A leucine on one of the target's helices, ringed by binder side chains in the starting model, marks the site examined here. The target is a RelE/ParE family toxin of a type II toxin-antitoxin system from an unclassified Caulobacter, possibly just one domain of it. The binder is a helical minibinder of 76 residues. All structures and binding changes are computed rather than measured.

Target sequence: MVRELVVSPRAEGDIVAAADRFFAYDGPTPQALRRLQDLVEAIEDLINAPVRFRTSAKFAGVRERIVSGCTIYFRVLPDTADNATAGDVRVLHVKLPGQDDPVRLRAR

Starting binder sequence: NPPPDDEEGVEGLSKAQKLERFKNLIQAVLDRTRAALIQLVKSGDMGPEEAKEMFRNFQTNGEKYVARYEKRLAAQ

Predicted starting complex, target first:
């Protein structure tokens, strides 16, 4: 089975925003660049054994991977819970560090 | 009507359109990386040769991801 990686329009915007966020806090630094490299690599790597990553408590049928202070939310289609048969990966959203207060998300 | 699903924005695309969107994402990341490296060189926080090598590594990784994506699309 050949897995496709599909990045949603929302997640595309989130990845670009993450780059801007990493560079805005302390300005561009070598560490901020490494955080960005790690994030992009982690997203591309999701198609390798995608069900090794935990299911989300927030969103039914969604898995999470944490990297560079971000949370990558993605679906596996189908999610058989078995990497030998699990299907395509669709990246839904990338939560940025320090921007999404869980209390405010729940209240709204 | 329910709000449009992100899948609808992608599911209706040809293989060529999917590849173009992925290439555009990688390029947007590279553009940010280039701008950041230029600032590090101007500020004296990174040497020009180190910055060139770091950008080349980022670019090489991006090319690898695009090539893998294209190969996976062709296998379908």
């Amino acid at each position: 089975m050949v897995r496709e990686l599909v990045v949603s329009p929302r997640a595309e915007g989130d990845i670009v925003a993450a780059a801007d966020r990493f560079f805005a806090y302390d300005g561009p630094t070598p560490q901020a660049l490494r955080r960005l490299q790690d994030l992009v690599e982690a997203i591309e790597d999701l198609i390798n054994a995608p069900v090794r990553f935990r299911t989300s408590a927030k969103f039914a049928g969604v898995r999470e991977r944490i990297v560079s202070g971000c949370t990558i939310y993605f679906r596996v289609l189908p999610d058989t819970a078995d990497n030998a048969t699990a299907g395509d990966v669709r990246v839904l959203h990338v939560k940025l560090p320090g921007q999404d207060d869980p209390v405010r998300l729940r209240a709204r | 009507n329910p709000p449009p699903d992100d899948e609808e924005g992608v599911e209706g695309l040809s293989k060529a359109q999917k590849l173009e969107r992925f290439k555009n994402l990688i390029q947007a990341v590279l553009d940010r990386t280039r701008a950041a490296l230029i600032q590090l060189v101007k500020s004296g926080d990174m040497g020009p040769e180190e910055a060139k090598e770091m950008f080349r590594n980022f670019q090489t990784n991006g090319e690898k991801y695009v090539a893998r994506y294209e190969k996976r699309l062709a296998a379908q």

Each variant is built on the running best and compared with it. All mutations are in the binder.

## Variant 1: L25Y

In the computational screen, L25Y is predicted to weaken binding. The leucine, in helix 2, lies against target V7, E12 and I15. Tyrosine keeps the last two but loses V7, and binder Y69 loses its hydrogen bond to the backbone of target L5. The larger, rigid ring probably fits this patch less well.

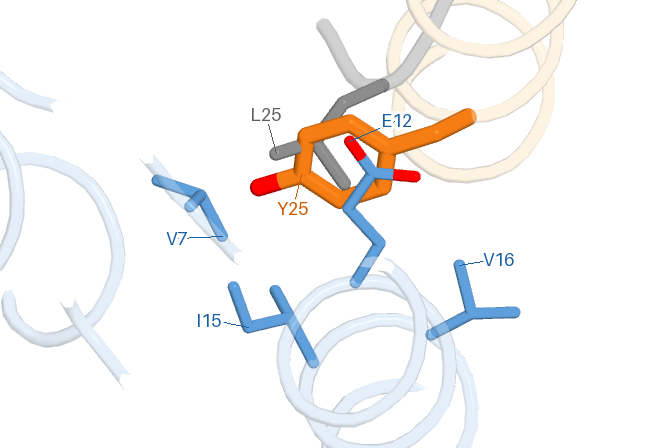
L25Y with target V7, E12, I15 and V16, showing the old side chain in gray, the new one in orange and target residues in blue. Only one of the repeated predictions is pictured each time, with dashes for its possible hydrogen bonds; the discussion ignores those that don't recur across predictions.

## Variant 2: R32Q

Bearing R32Q, the binder is predicted to bind much less strongly. This helix 2 arginine runs along target V16 and A19 and forms a salt bridge with target D20. Glutamine retains the packing and adds a hydrogen bond to the V16 backbone, but it is uncharged. The lost salt bridge is the likeliest cause.

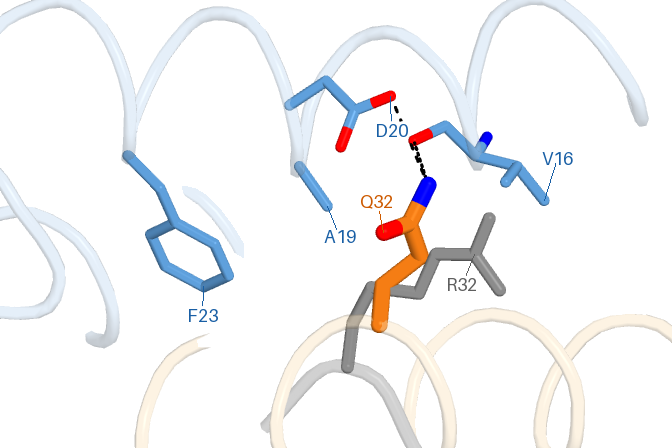
R32Q with target V16, A19, D20 and F23.

## Variant 3: Q39E

Q39E is roughly binding-neutral in the model. The helix 2 glutamine rests on target P28, which glutamate only grazes. This contact appears to contribute little, and the added charge is tolerated.

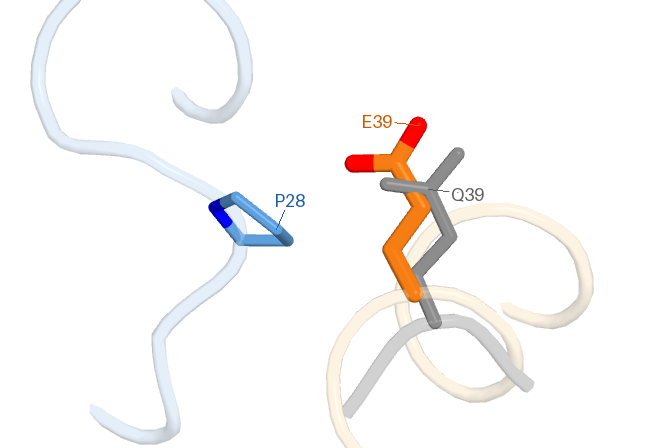
Q39E with target P28.

## Variant 4: A36V

The A36V variant shows sharply reduced predicted binding. The alanine, in helix 2, sits against target F23 and P28. Valine touches both and also target L33, while binder K18 gains contact with target V6. Added contacts do not explain a loss, but a branched side chain may crowd this spot, and valine favors helices less than alanine does.

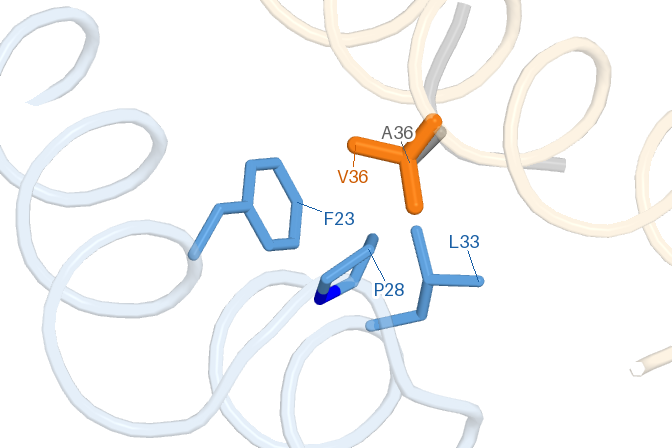
A36V with target F23, P28 and L33.

## Variant 5: L73K

Consider L73K, which is predicted to hurt binding. The helix 3 leucine only brushes target E4, and lysine finds no stable partner despite that nearby acid. Binder Y69 again loses its hydrogen bond to the target L5 backbone, so the effect may be indirect, through the seating of helix 3.

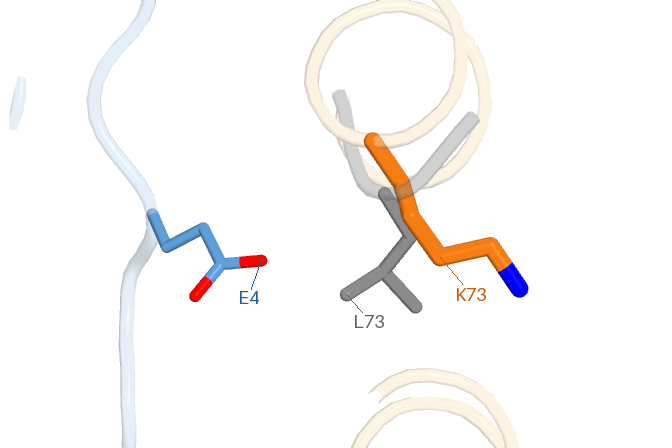
L73K with target E4.

## Variant 6: T33E

Put simply, T33E is expected to make the binder stick more tightly. Threonine in helix 2 contacts only target L33. Glutamate keeps that contact, extends to target L36 and forms a hydrogen bond with target Q37, as binder N61 now does too. Its length plausibly lets it cover the leucines while presenting a polar tip to the glutamine. T33E is carried forward as the running best.

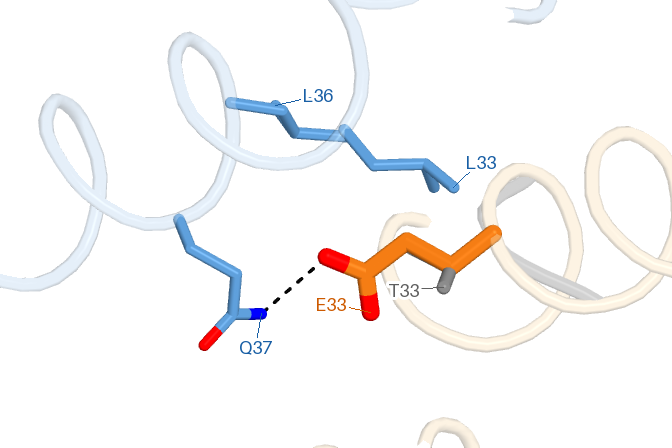
T33E with target L33, L36 and Q37.

## Variant 7: Q39F/F58L

In the screen, Q39F/F58L is predicted to weaken binding. Phenylalanine at binder position 39 lies on target P28, as glutamine did. In helix 3, F58 spans target L33 and Q37, whereas leucine reaches only Q37, and the bond from binder N61 to Q37 disappears. Poorer coverage of L33 is a reasonable suspect, although neither mutation is tested alone.

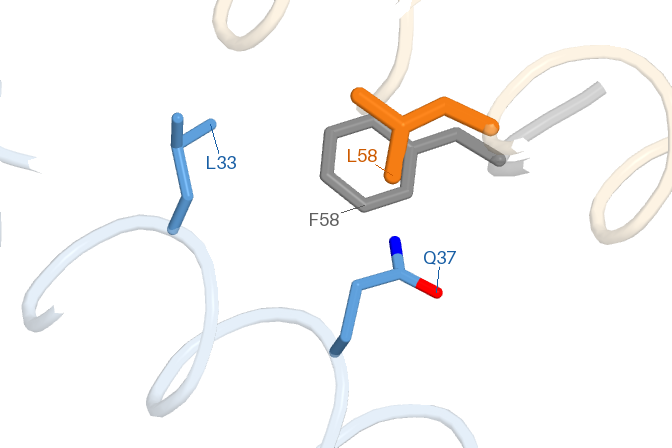
F58L with target L33 and Q37.

## Variant 8: F58E/R72Q

With F58E/R72Q, the modelled binder holds the target far less strongly. Glutamate at position 58 keeps target Q37 but loses target L33. Further along helix 3, R72 packs against target V2 and I47 and pairs with target E44. Glutamine trades these for contact with target E4 and hydrogen bonds to the target backbone at R3 and L5. Binder E33 also loses its bond to Q37. Either mutation, or both, could be responsible.

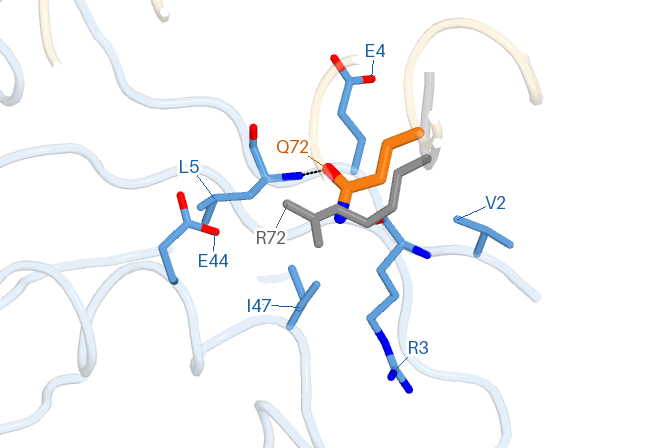
R72Q with target V2, R3, E4, L5, E44 and I47.

## Variant 9: P4S/R68N

P4S/R68N is a predicted gain for binding. In the N-terminal loop, P4 has no stable target contact, and serine just grazes target L92. Position 68, in helix 3, only skims target E44 as either arginine or asparagine. The clearer change is at binder P3, which gains packing against target F59 and Y73. Removing the adjacent proline may let the loop settle there, but the two mutations cannot be credited separately. Both join T33E in the running best.

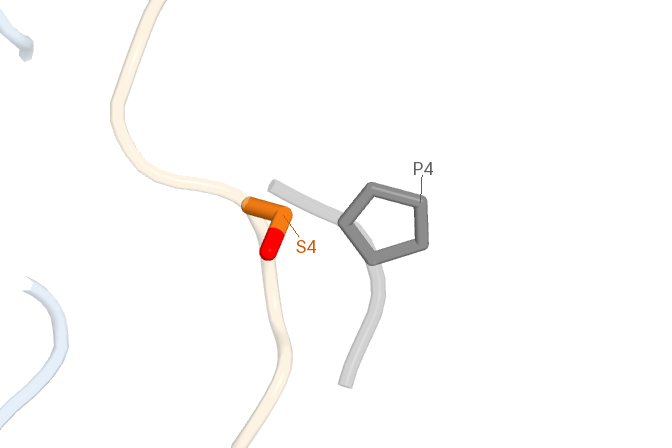
P4S, with the old binder superimposed on the new pose and no target residue close enough to draw.

## Variant 10: P3N

The P3N variant shows essentially unchanged predicted binding. The loop proline lies against target F59, Y73, L92 and H93, while asparagine merely brushes target R106. Binder P2 leaves F59, and binder D5 gains contact with R106. Either this new contact compensates, or the proline's packing matters less than its extent suggests.

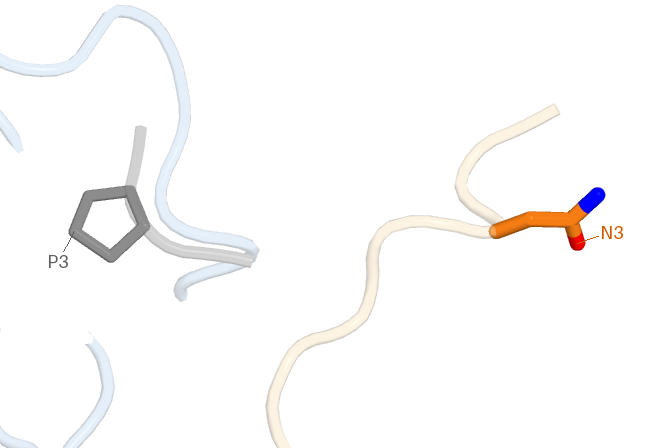
P3N, with the old binder superimposed on the new pose and no target residue near enough to show.

## Variant 11: P3N/Q76L

Consider P3N/Q76L, which is predicted to hurt binding severely. P3 gives up its patch around target F59, and the C-terminal position 76 loses target E4, with neither replacement finding a lasting partner. The pose shifts: binder F22 meets target L5, V40 and E44, while binder V29, R32 and E33 lose target V40, A19 and L33, respectively. Since P3N alone is tolerated, releasing both ends together may be what unsettles the binder.

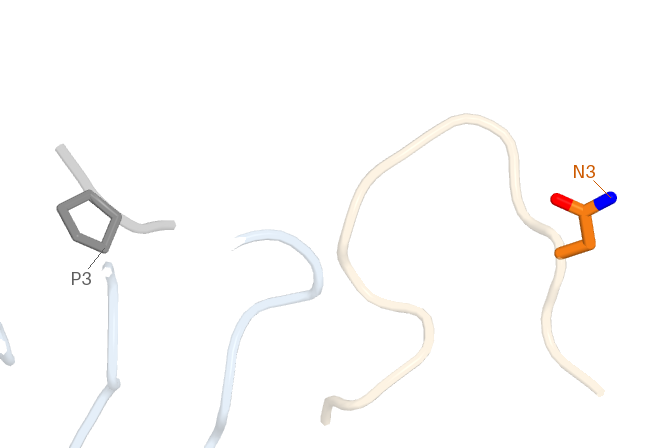
P3N in the double variant, with the old binder superimposed on the new pose and no target residue close enough to draw.

## Variant 12: N61K/Q76L

Put simply, N61K/Q76L is expected to leave the binder sticking about as before. In helix 3, lysine loses the asparagine's hydrogen bond to target Q37 and hardly reaches that residue. Leucine at position 76 stays against target E4, and binder E7 gains contact with target L92. The N61 bond thus seems dispensable here, and Q76L is not harmful in every context.

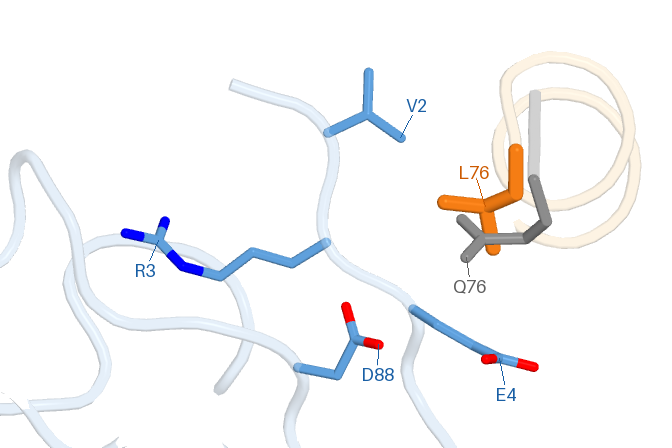
Q76L with target V2, R3, E4 and D88.

## Variant 13: L37E

In the screen, L37E is predicted to weaken binding greatly. Both leucine and glutamate at this helix 2 position contact target L33, but glutamate brings a charge to a nonpolar contact without gaining a partner, which is probably costly. Nearby packing rearranges: binder L40 and M46 pick up L33, while binder V29 loses target V40 and binder E33 loses target L36.

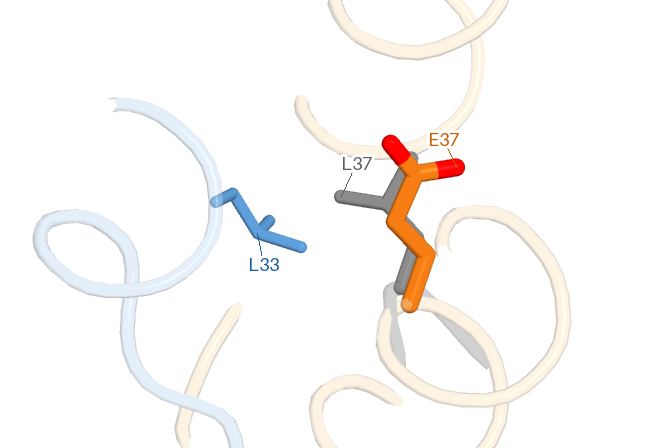
L37E with target L33.

## Variant 14: D6E

Bearing D6E, the binder is predicted to bind with about the same strength. In the running best, this helix 1 aspartate has no persistent target contact. The longer glutamate reaches target R10, though without a salt bridge. Meanwhile binder P2 and P3 leave target F59, and P3 also leaves target Y73, again suggesting that the N-terminal contacts are exchangeable.

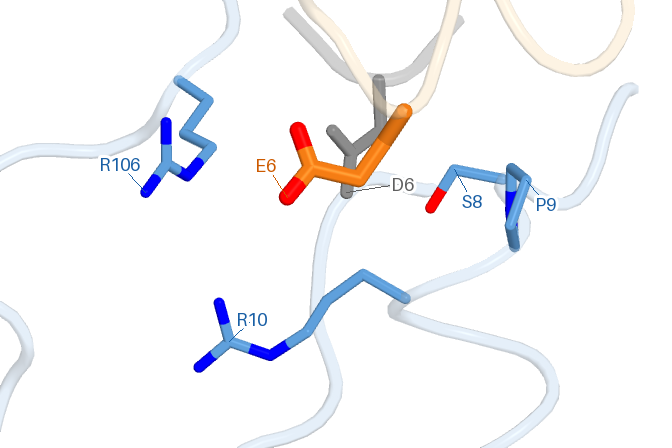
D6E with target S8, P9, R10 and R106.

## Variant 15: F58W

F58W is a large predicted loss for binding. Phenylalanine covers target L33 and Q37, but with tryptophan the model cannot place the binder reliably, so no new contacts can be assigned. The larger ring may simply not fit.

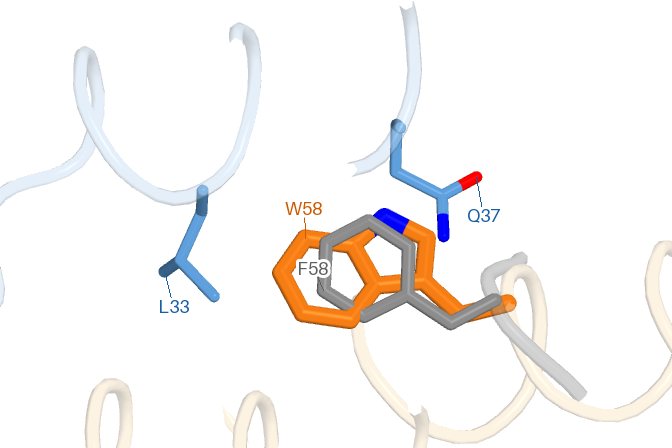
F58W with target L33 and Q37, with the variant superimposed on the earlier design's pose.

## Variant 16: F58Y

The F58Y variant shows greatly reduced predicted binding. The binder adopts a different pose, in which tyrosine has left target L33 and Q37 and only grazes target Y25. Even one added hydroxyl seems hard to accommodate. Together with the leucine, glutamate and tryptophan variants, this suggests a need for a nonpolar side chain of about phenylalanine's size and shape.

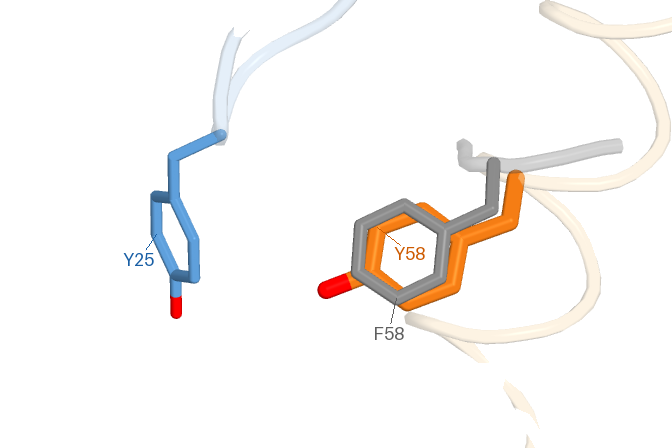
F58Y with target Y25, with the old binder superimposed on the new pose.

## Variant 17: E33V

Consider E33V, which is predicted to hurt binding substantially. Valine keeps target L33 but loses target L36 and the hydrogen bond to target Q37. Binder N61 also loses Q37, and binder V29 loses target V40. Like the original threonine, valine is short and β-branched, so the advantage of glutamate probably lies in its reach and polar end.

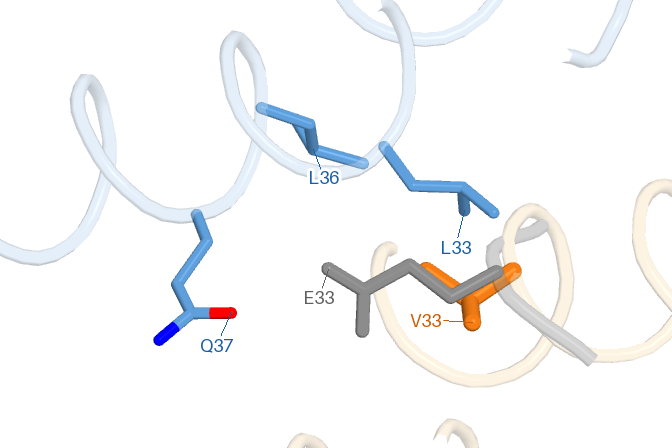
E33V with target L33, L36 and Q37.

## Variant 18: K18R/Q76K

Put simply, K18R/Q76K is expected to leave the binder sticking about as tightly as before. In helix 2, arginine preserves the lysine's salt bridge with target E4 and adds packing against it. Lysine at position 76 keeps contact with E4 and adds a salt bridge to target D88, and binder Y69 and L73 also engage E4. These additions bring no clear gain, perhaps because exposed polar groups are already well served by water.

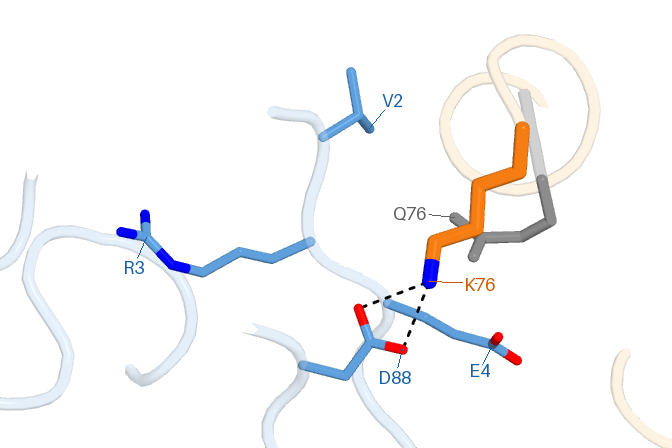
Q76K with target V2, R3, E4 and D88.

## The final design

The best design overall is variant 9, which carries P4S/T33E/R68N. It is predicted to bind far better than the starting design, and its interface is modelled with confidence.

Final binder sequence: NPPSDDEEGVEGLSKAQKLERFKNLIQAVLDRERAALIQLVKSGDMGPEEAKEMFRNFQTNGEKYVANYEKRLAAQ

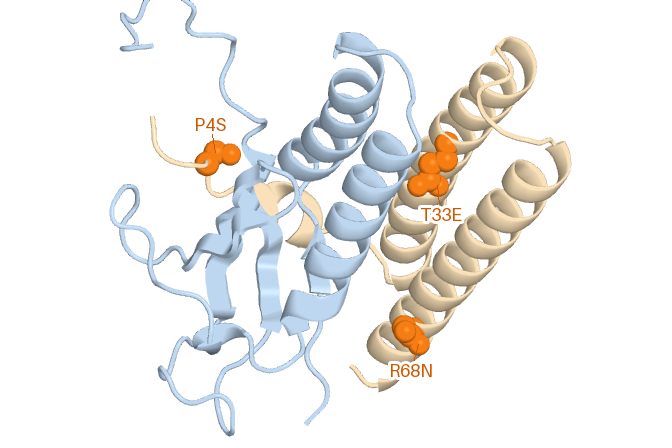
The final complex, with the target in pale blue, the binder in pale orange and the side chains that differ from the start as orange spheres.

## What the predictions favor

The predictions favor a closely fitted, mostly nonpolar surface around target L33. Binder position 58 prefers phenylalanine, position 37 leucine over glutamate, and position 36 a small alanine against target F23 and P28. Position 33 does best with glutamate, which is long enough to reach target L36 and form a hydrogen bond with target Q37.

Beyond this center, they favor arginine at binder position 32 to pair with target D20, and leucine at positions 25 and 73. Binder R72, paired with target E44, is worth retaining, although it is changed only alongside F58E. Serine at position 4 and asparagine at position 68 are favored as a pair. Binder positions 3, 6, 18, 39, 61 and 76 each tolerate a substitution in at least one context, without clear benefit.

The changes to avoid are extra bulk at binder positions 25, 36 and 58, an acid at 37, short branched side chains at 33, loss of the charge at 32, and loosening both ends of the binder at once.